Biochemist: The target is ribosome-binding factor A from an unclassified member of the Spirochaetota, and the binder is a 94-residue minibinder. The sequences are:
Target: MSEVRQKRVESLIREHVAALIHSQTIKDPRVLPLAVVTQVAASNDLKHAKVFISCYDAALRAHCVEALNHAAGFVQREIAGGLRLRFVPRLTFVEDSSIEQGFRIAQKLREISKE
Starting binder: DDEDFVEKIDEIIEKEEKKAEKVERMVEKMEKKEKKKNEDLNRYIKFLKKKVLIKKIVLREIKEVLEKIKKNPGKDEKEKELLDVVKEFVKLNQ

Folding the sequences together gives this model.
């Protein structure tokens, strides 16, 4: 399995999932149209993919991810036609809290610096 | 007679008006799709810019702590604390 194919599949999943979120095709109000797909990490065999979701409000982000996981089968079916893949990966949505974690690391460094 | 001619022209006009309306709706749909794609890209770029900014801030602060440790060596607890935070930072950026 080439790395190029894996990256191509990840890019296509990101694009199609983002389009579904933005178009409000998913009928759950917790799925925020402003949510951002920040990364897709597909397994080597392309059977599974983690889809990372960012939103600046942490509570809304958690609810959005929960809703997306509830609708994961629907999302998988919706992108299957657009991807023209032999196998469409099973999707698991996870929160992207890397911005908050980065700020927390900066804070820790400032605390060390005080002494 | 000439009434048949007028009816034929009216039918042509109606048909062409319907064709124009169909193309117009198609163009509007295409423009809306492109606008939504650009909006998603802009949000993604803003996210990436934030990640870069935070990375630069963290790197600068790591350098500052390291310089303080160099000036006052022998504080093993600060060295361990810095190393632990650097490991956390590297893991976050994988």
């Amino acid at each position: 399995m080439s790395e190029v194919r894996q990256k191509r599949v990840e890019s296509l999943i990101r694009e199609h999932v983002a389009a579904l979120i933005h178009s409000q095709t998913i009928k759950d109000p917790r799925v925020l149209p402003l949510a951002v797909v920040t990364q897709v990490a597909a397994s080597n065999d392309l059977k599974h993919a983690k889809v990372f979701i960012s939103c600046y409000d942490a509570a809304l982000r958690a609810h959005c991810v929960e809703a997306l996981n509830h609708a994961a089968g629907f999302v998988q079916r919706e992108i299957a036609g657009g991807l023209r893949l032999r196998f469409v990966p099973r999707l698991t949505f996870v929160e992207d809290s890397s911005i908050e974690q980065g700020f927390r690391i900066a804070q820790k460094l400032r605390e060390i610096s005080k002494e | 007679d000439d009434e048949d001619f007028v009816e034929k022209i009216d039918e042509i006009i109606e048909k062409e008006e319907k064709k124009a309306e169909k193309v117009e709706r198609m163009v509007e749909k295409m423009e809306k799709k492109e606008k939504k794609k650009n909006e998603d890209l802009n949000r993604y770029i803003k996210f990436l810019k934030k990640k870069v900014l935070i990375k630069k801030i963290v790197l600068r602060e790591i350098k500052e702590v390291l310089e303080k440790i160099k000036k006052n060596p022998g504080k093993d607890e600060k060295e361990k604390e810095l190393l632990d935070v650097v490991k956390e930072f590297v893991k976050l950026n994988q």
Every structure and every outcome we discuss is computed; none of it has been measured in an assay. Take R43L + K78R first, with residue 43 on binder helix 2 and residue 78 on helix 3. How would you characterise their impact on the bound state?

Structural biologist: The bound state is predicted to be stabilised, so this candidate becomes the incumbent. Arg43 hydrogen-bonds to the target's His22 and packs on Leu34 and Val36; Leu43 keeps only Leu34. Arg78 gains packing on the target's Ile112 and keeps a hydrogen bond to the backbone of Glu115, but loses the one to the backbone of Ile112. Leucine plausibly suits the nonpolar Leu34, though the pair isn't separated.

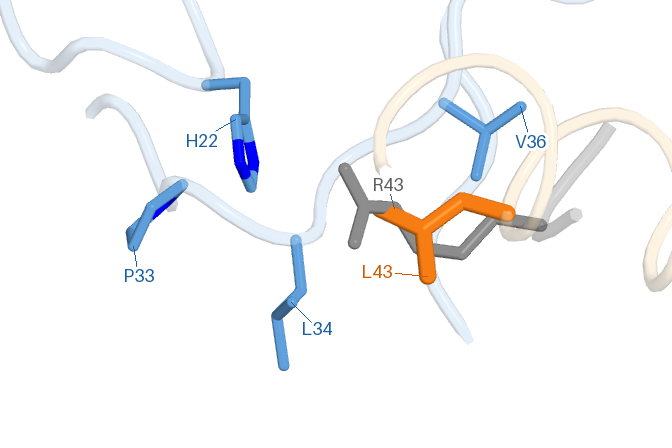
The R43L mutation, with the old side chain gray, the new one orange and target residues His22, Pro33, Leu34 and Val36 blue. These views use one predicted model apiece and draw its polar contacts as dashes; the description keeps to bonds found in a majority of the models.

Biochemist: Next, Y44K + E88V, on helices 2 and 3. Would they make the binder better?

Structural biologist: Probably not; it looks far worse, and the incumbent stays. Tyr44 packs on the target's Arg14 and Thr38. Lys44 loses Thr38 and sets a positive charge near Arg14. Val88 still packs on Ile105 but gives up Glu88's salt bridge with the target's Lys108. Both changes plausibly hurt on charge grounds, and their shares are unknown.

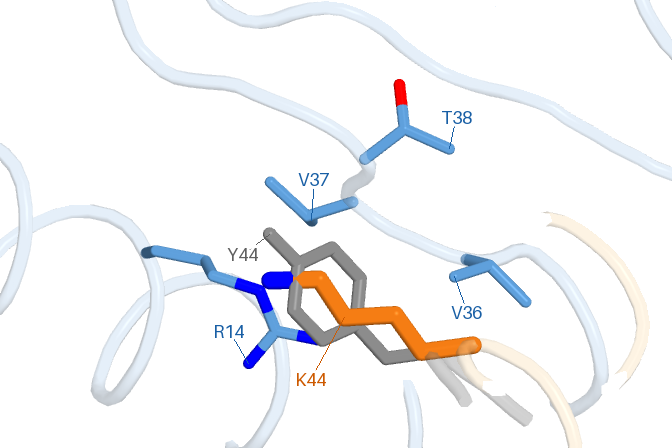
The Y44K mutation beside target residues Arg14, Val36, Val37 and Thr38.

Biochemist: If K50T + F89I were made, one on helix 2 and one on helix 3, would binding to the target suffer?

Structural biologist: Yes, binding is predicted to suffer, and the incumbent stays. Thr50 still packs on the target's Ile99, and Ile89 still packs on Ile105. However, the neighbouring Lys51 loses its packing on Ile99, and Glu88 loses its packing on Ile105. Both new side chains are smaller, which may leave these surfaces less well covered.

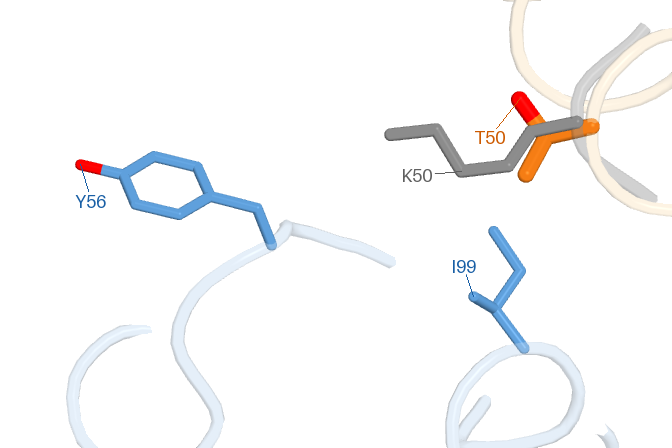
The K50T mutation beside target residues Tyr56 and Ile99.

Biochemist: Estimate whether L82E + Q94E improves, impairs or maintains binding. Residue 82 is on helix 3 and residue 94 ends the chain.

Structural biologist: It likely impairs binding, so the incumbent stays. Leu82 only grazes the target's Leu109 and Ile112, while Glu82 packs on Ile112. Position 94 has no steady contact either way. Elsewhere, binder residues Glu61 and Ile62 both lose their packing on Leu109. A charged side chain is probably a poor match for this nonpolar patch.

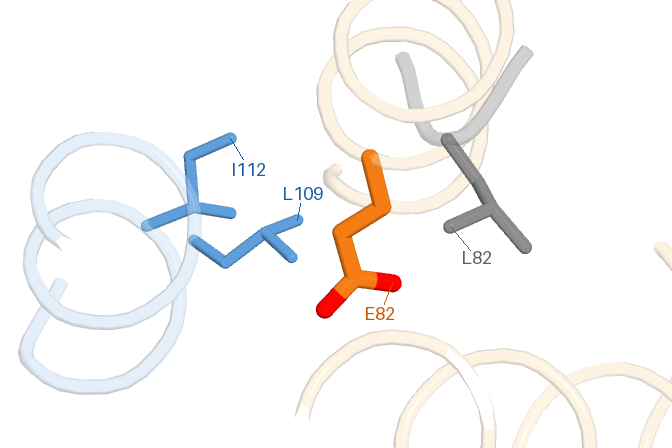
The L82E mutation beside target residues Leu109 and Ile112, with the old binder laid onto the new pose.

Biochemist: Evaluate how F47Q + E88F affects this binder compared with the incumbent. Residue 47 is on helix 2.

Structural biologist: It is predicted to underperform the incumbent by a wide margin, so nothing carries forward. Phe47 packs on the target's Thr38, Ser54, Asp96 and Ile99. Gln47 holds Thr38, adds Val36 and hydrogen-bonds to Ser54, but loses Asp96 and Ile99. Phe88 packs on Gln101 and Ile105 without the salt bridge to Lys108. A polar side chain probably can't replace Phe47's nonpolar surface, and the uncharged Phe88 can't pair with Lys108.

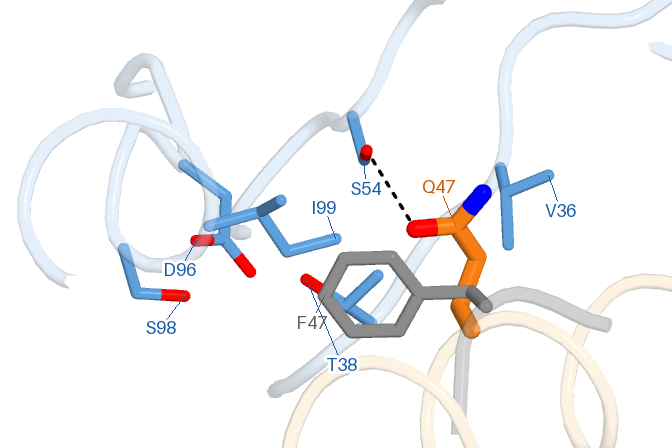
The F47Q mutation beside target residues Val36, Thr38, Ser54, Asp96, Ser98 and Ile99.

Biochemist: Now two neighbours on helix 3, E88R + F89D. How would you characterise their impact on the bound state?

Structural biologist: The bound state is predicted to be strongly destabilised, and the incumbent stays. Glu88 packs on the target's Ile105 and bridges to Lys108; Arg88 makes only marginal contact with either. Asp89 still packs on Ile105, as Phe89 does. The likely problem is charge: Arg88 matches Lys108 in sign, and Asp89 puts an acid against a nonpolar residue.

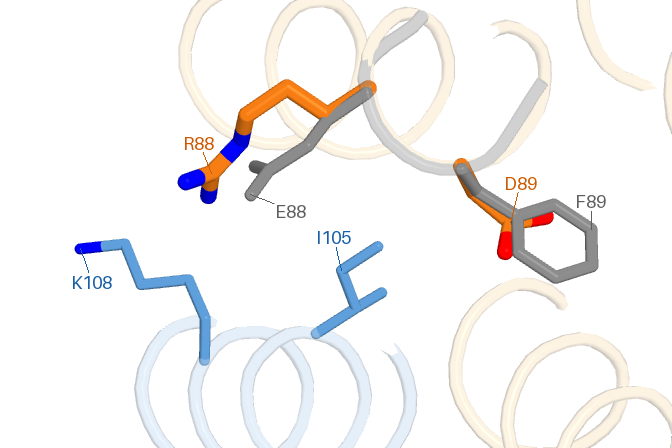
The E88R and F89D mutations beside target residues Ile105 and Lys108.

Biochemist: Would K51L + E81Y, on helices 2 and 3, make the binder better?

Structural biologist: Probably not; it looks about unchanged, and the incumbent stays. Leu51 keeps the packing on the target's Ile99 but drops Lys51's hydrogen bond to Ser98. Tyr81 keeps the packing on Ile112 and removes a negative charge near Glu115. Retained nonpolar packing may offset the lost hydrogen bond.

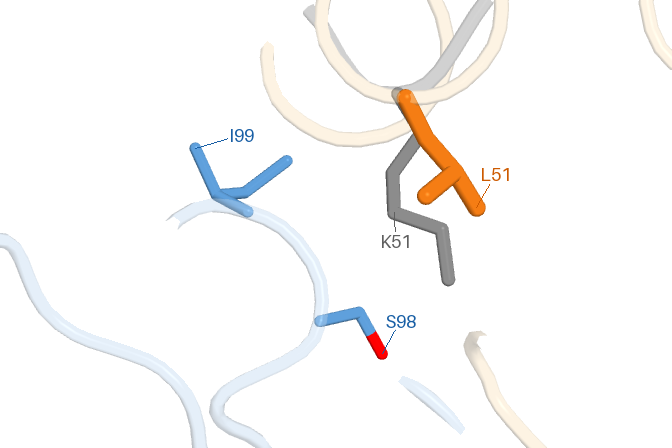
The K51L mutation beside target residues Ser98 and Ile99.

Biochemist: If Y44W + F47H + K51E were made, all on helix 2, would binding to the target suffer?

Structural biologist: Yes, binding is predicted to suffer, and the incumbent stays. Trp44 packs on the target's Arg14 and hydrogen-bonds to the backbone of Thr38. His47 keeps Thr38 and Ile99 but loses Ser54 and Asp96. Glu51 still packs on Ile99, without the hydrogen bond to Ser98. Histidine is smaller and more polar than phenylalanine, a plausible part of the loss.

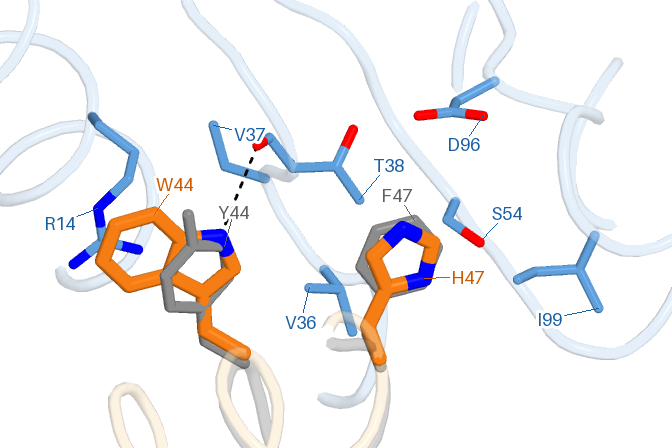
The Y44W and F47H mutations beside target residues Arg14, Val36, Val37, Thr38, Ser54, Asp96 and Ile99.

Biochemist: Estimate whether L43I + I54R + F89A improves, impairs or maintains binding. The first two are on helix 2, the third on helix 3.

Structural biologist: It likely impairs binding severely, so the incumbent stays. In the incumbent, Leu43 packs on the target's Leu34, Ile54 on Ile99 and Gly102, and Phe89 on Ile105. The candidate's predicted placement is too uncertain for its new contacts to be read. Putting a charged arginine where Ile54 meets a nonpolar surface is a plausible contributor.

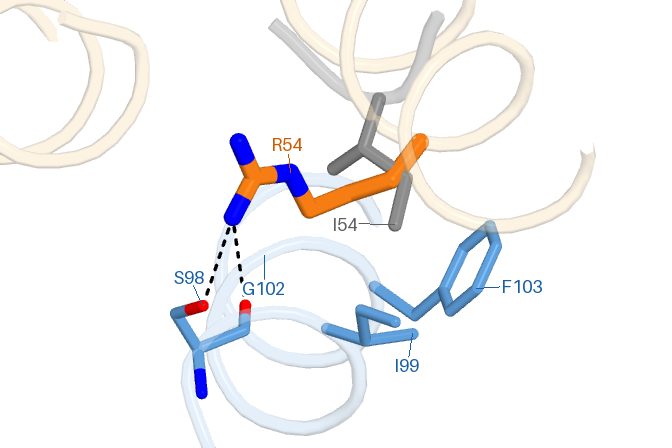
The I54R mutation beside target residues Ser98, Ile99, Gly102 and Phe103.

Biochemist: Evaluate how F47N + V65N + K68Q, all on helix 2, affects this binder compared with the incumbent.

Structural biologist: It is predicted to underperform the incumbent, which stays. Asn47 hydrogen-bonds to the target's Ser54 but loses all of Phe47's packing. Asn65 gains hydrogen bonds to the backbone of Leu109 and Ser113, yet no longer packs on Leu109. Gln68 keeps a hydrogen bond to Ser113 but not the one to its backbone. New polar contacts apparently don't repay the lost nonpolar ones.

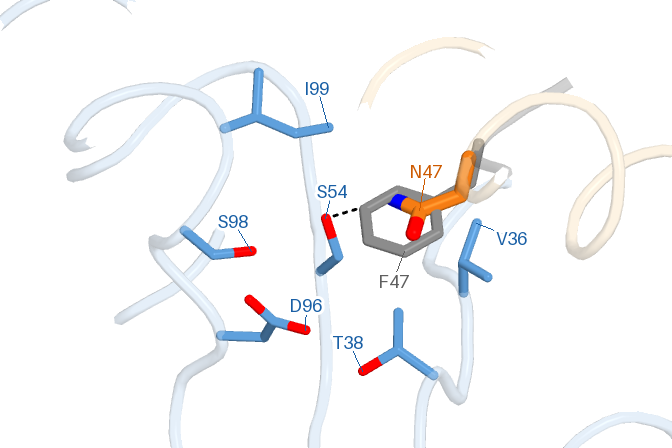
The F47N mutation beside target residues Val36, Thr38, Ser54, Asp96, Ser98 and Ile99.

Biochemist: Next, K50M + K68S, both on helix 2. How would you characterise their impact on the bound state?

Structural biologist: The bound state is predicted to be essentially unaltered, and the incumbent stays. Met50 packs on the target's Ile99 as Lys50 does. Ser68 only just reaches Ser113, losing Lys68's hydrogen bonds there. Methionine's long, nonpolar side chain suits Ile99, which may balance that loss.

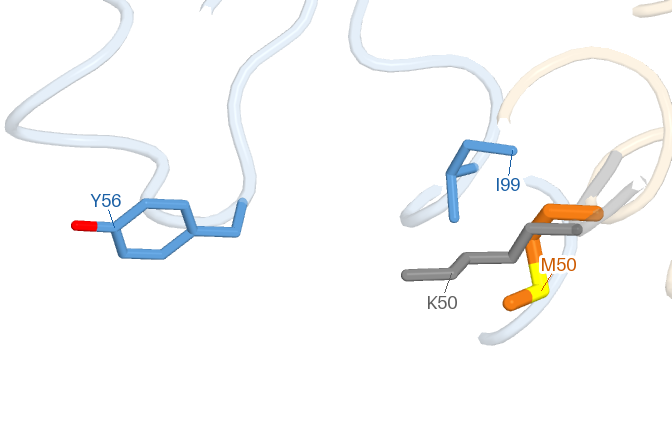
The K50M mutation beside target residues Tyr56 and Ile99.

Biochemist: Would F47T + K51H + Q94D make the binder better?

Structural biologist: Probably not; it looks far worse, and the incumbent stays. Thr47 packs on the target's Val36, Ser54 and Cys55 and hydrogen-bonds to the backbone of Tyr56, but leaves Thr38, Asp96 and Ile99. His51 still packs on Ile99 and swaps Ser98 for a hydrogen bond to Ser54. Asp94 makes little contact. Threonine is probably too small to replace Phe47.

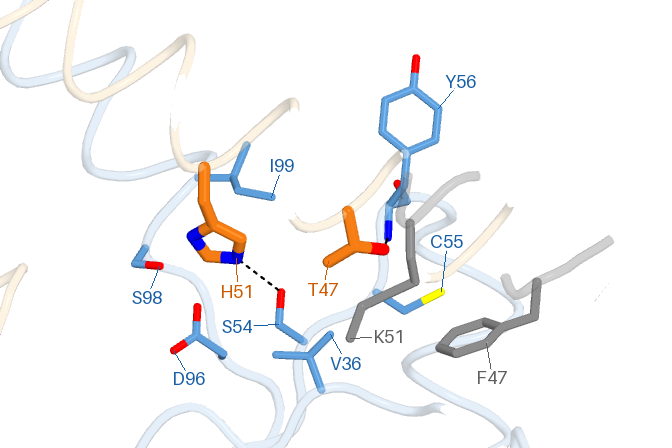
The F47T and K51H mutations beside target residues Val36, Ser54, Cys55, Tyr56, Asp96, Ser98 and Ile99, with the old binder laid onto the new pose.

Biochemist: If K50Q + V85P + E88Y were made, the last two on helix 3, would binding to the target suffer?

Structural biologist: Yes, binding is predicted to suffer greatly, and the incumbent stays. Lys50 packs on the target's Ile99, Val85 on Lys108 and Leu109, and Glu88 on Ile105 with its bridge to Lys108. No trustworthy arrangement emerges for the candidate, so the replacements' contacts are unknown. Proline within a helix disrupts its backbone hydrogen bonding, a plausible contributor.

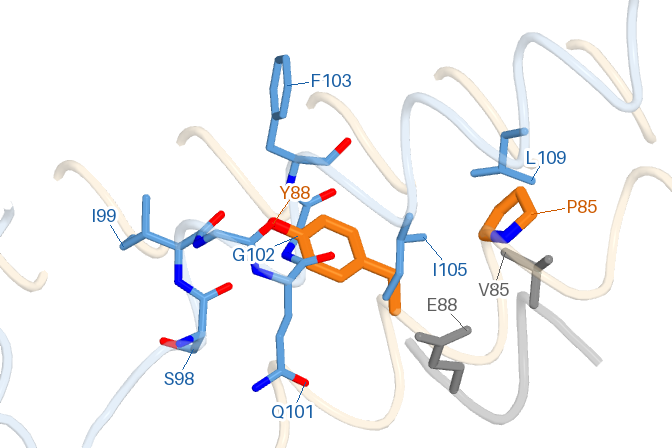
The V85P and E88Y mutations beside target residues Ser98, Ile99, Glu100, Gln101, Gly102, Phe103, Ile105 and Leu109, with the candidate laid onto the earlier design's pose.

Biochemist: Estimate whether D40Y + I54T + I62Y, all on helix 2, improves, impairs or maintains binding.

Structural biologist: It likely impairs binding, so the incumbent stays. Asp40 packs on the target's Ala18 and His22 and hydrogen-bonds to His22. Tyr40 keeps Ala18, moves onto Val36 and hydrogen-bonds to the backbone of Val37. Thr54 keeps Gly102 but loses Ile99, while Tyr62 still packs on Leu109. The smaller, more polar Thr54 may account for some of the loss.

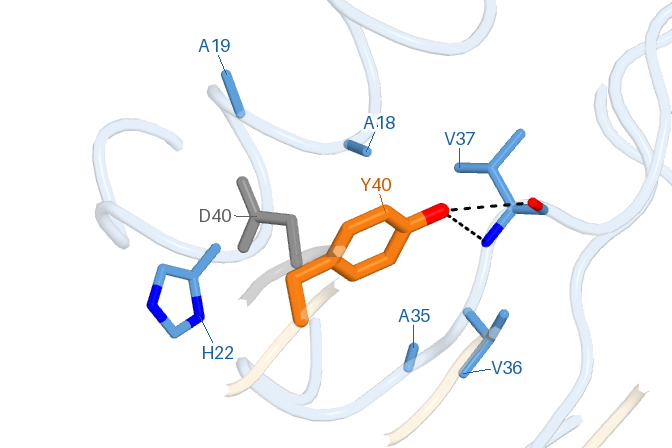
The D40Y mutation beside target residues Ala18, Ala19, His22, Ala35, Val36 and Val37.

Biochemist: Evaluate how L43K + F47V + E88L affects this binder compared with the incumbent.

Structural biologist: It is predicted to fall far short of the incumbent, which stays. Lys43 has only fleeting contact with the target's His22, Pro33 and Val36, where Leu43 packs on Leu34. Val47 packs on Val36 and Thr38 but loses Ser54, Asp96 and Ile99. Leu88 hardly meets Ile105 and has no bridge to Lys108. Valine's smaller size and Leu88's missing charge are plausible causes.

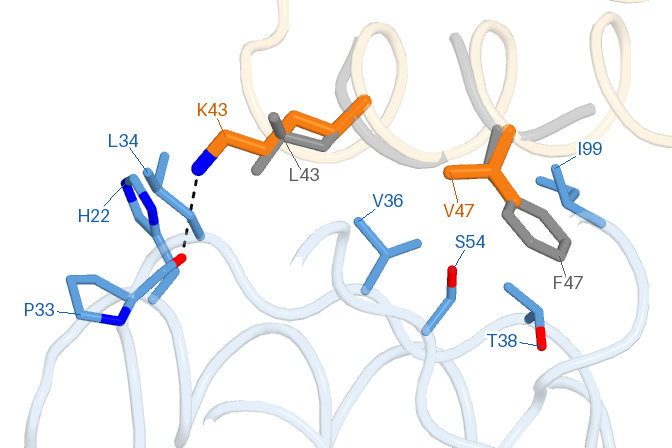
The L43K and F47V mutations beside target residues His22, Pro33, Leu34, Val36, Thr38, Ser54 and Ile99.

Biochemist: Now K68Y + E88P, near the end of helix 2 and on helix 3. How would you characterise their impact on the bound state?

Structural biologist: The bound state is predicted to be strongly destabilised, and the incumbent stays. Tyr68 only skims the target's Ser113 and Glu115, without Lys68's hydrogen bonds to Ser113. Pro88 has slight contact with Ile105 and no salt bridge to Lys108. Proline removes the charge and also fits poorly within a helix, so it may matter more, but the two aren't separated.

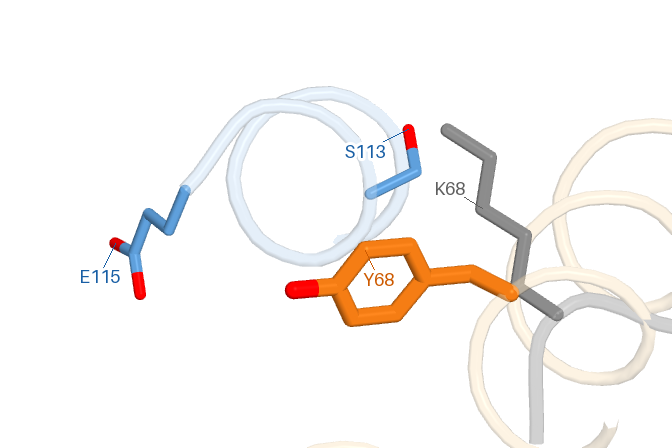
The K68Y mutation beside target residues Ser113 and Glu115.

Biochemist: Would K50M + K51L, adjacent on helix 2, make the binder better?

Structural biologist: Probably not; it looks about unchanged, and the incumbent stays. Met50 and Leu51 both still pack on the target's Ile99, while Lys51's hydrogen bond to Ser98 disappears. Nonpolar side chains seem tolerated beside Ile99, with no predicted gain.

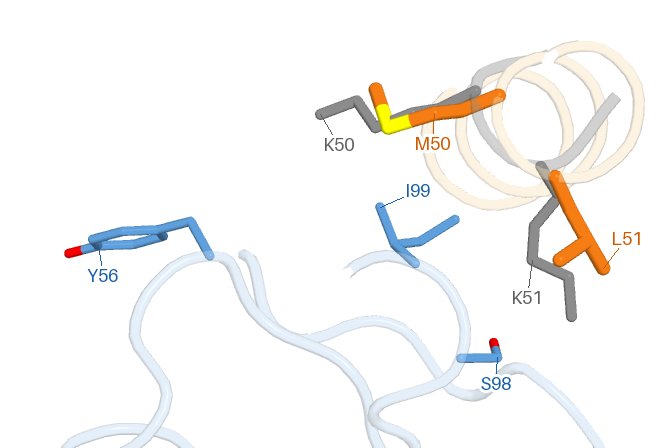
The K50M and K51L mutations beside target residues Tyr56, Ser98 and Ile99.

Biochemist: If F47V + K51A + E61A were made, all on helix 2, would binding to the target suffer?

Structural biologist: Yes, binding is predicted to suffer, and the incumbent stays. Val47 packs only on the target's Val36, losing all four of Phe47's partners. Ala51 has no steady contact. Ala61 keeps Leu109 but loses Glu61's packing on Arg110 and salt bridge with it. All three side chains are shorter, which plausibly leaves the interface underfilled.

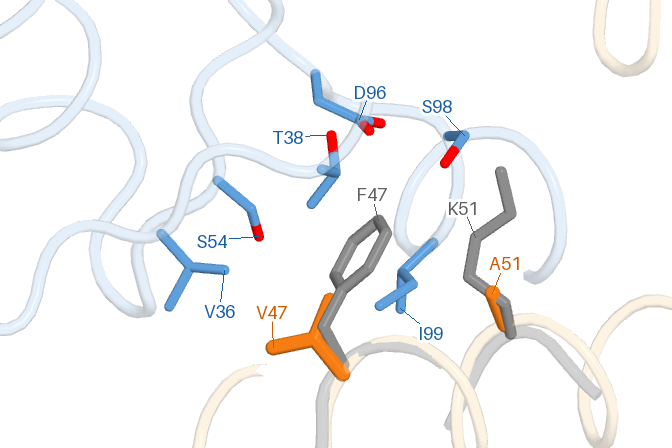
The F47V and K51A mutations beside target residues Val36, Thr38, Ser54, Asp96, Ser98 and Ile99.

Biochemist: Estimate whether E39I + D40P + V65I improves, impairs or maintains binding. Residues 39 and 40 open helix 2; residue 65 lies near its far end.

Structural biologist: It likely improves binding by a large margin, and this candidate becomes the incumbent. Ile39 packs on the target's His22, which Glu39 only brushes. Pro40 keeps the packing on Ala18 and His22 without Asp40's hydrogen bond. Ile65 holds the same partners as Val65: Leu109, Ile112 and Ser113. Added nonpolar surface may help, but the contacts explain little of so large a gain, and no single mutation can be credited.

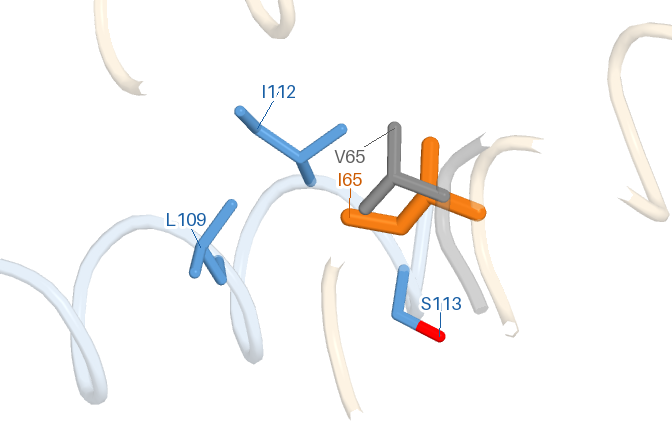
The V65I mutation beside target residues Leu109, Ile112 and Ser113.

Biochemist: Which design finishes as the overall best, and what does this target want from a binder?

Structural biologist: That last candidate is the best by prediction, carrying E39I, D40P, R43L, V65I and K78R relative to the start.
Final binder: DDEDFVEKIDEIIEKEEKKAEKVERMVEKMEKKEKKKNIPLNLYIKFLKKKVLIKKIVLREIKEILEKIKKNPGKDEREKELLDVVKEFVKLNQ

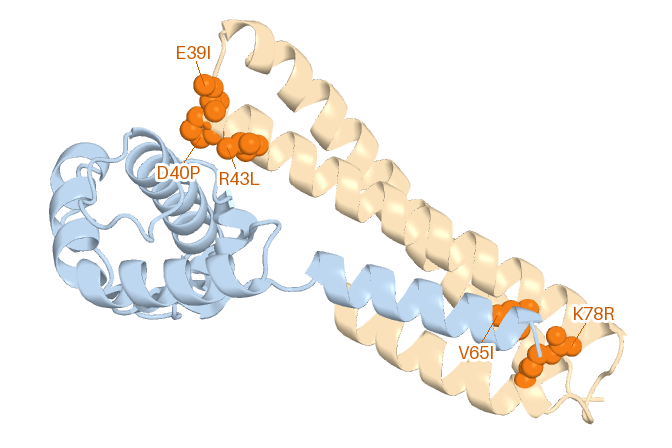
The whole final complex, with the target pale blue, the binder pale orange and the side chains that differ from the start as orange spheres.

Structural biologist: The predictions favor a large aromatic at 47, where Phe packs on the target's Thr38, Ser54 and Ile99; Gln, His, Asn, Thr and Val all came with losses. They favor Glu at 88, facing Lys108: every candidate that replaced it fell far behind. Keep Tyr at 44 and Phe at 89, and nonpolar side chains at 54 and 65, facing Ile99 with Gly102 and Leu109 with Ile112. Leu at 43 belongs to a favored pair, while Ile and Lys there appeared only in poor candidates.

Biochemist: Where is there freedom, and what should be avoided?

Structural biologist: Positions 50 and 51 seem to accept long nonpolar side chains, Met and Leu, beside Ile99. Lys68 may be dispensable, since Ser came with no predicted change when paired with K50M. Ile39 and Pro40 are favored as part of their trio. Avoid positive charge near Arg14 or Lys108, charged or small polar groups against the nonpolar patches, and proline within helix 3. Most mutations were tested together, so these are leanings for single positions, not proofs.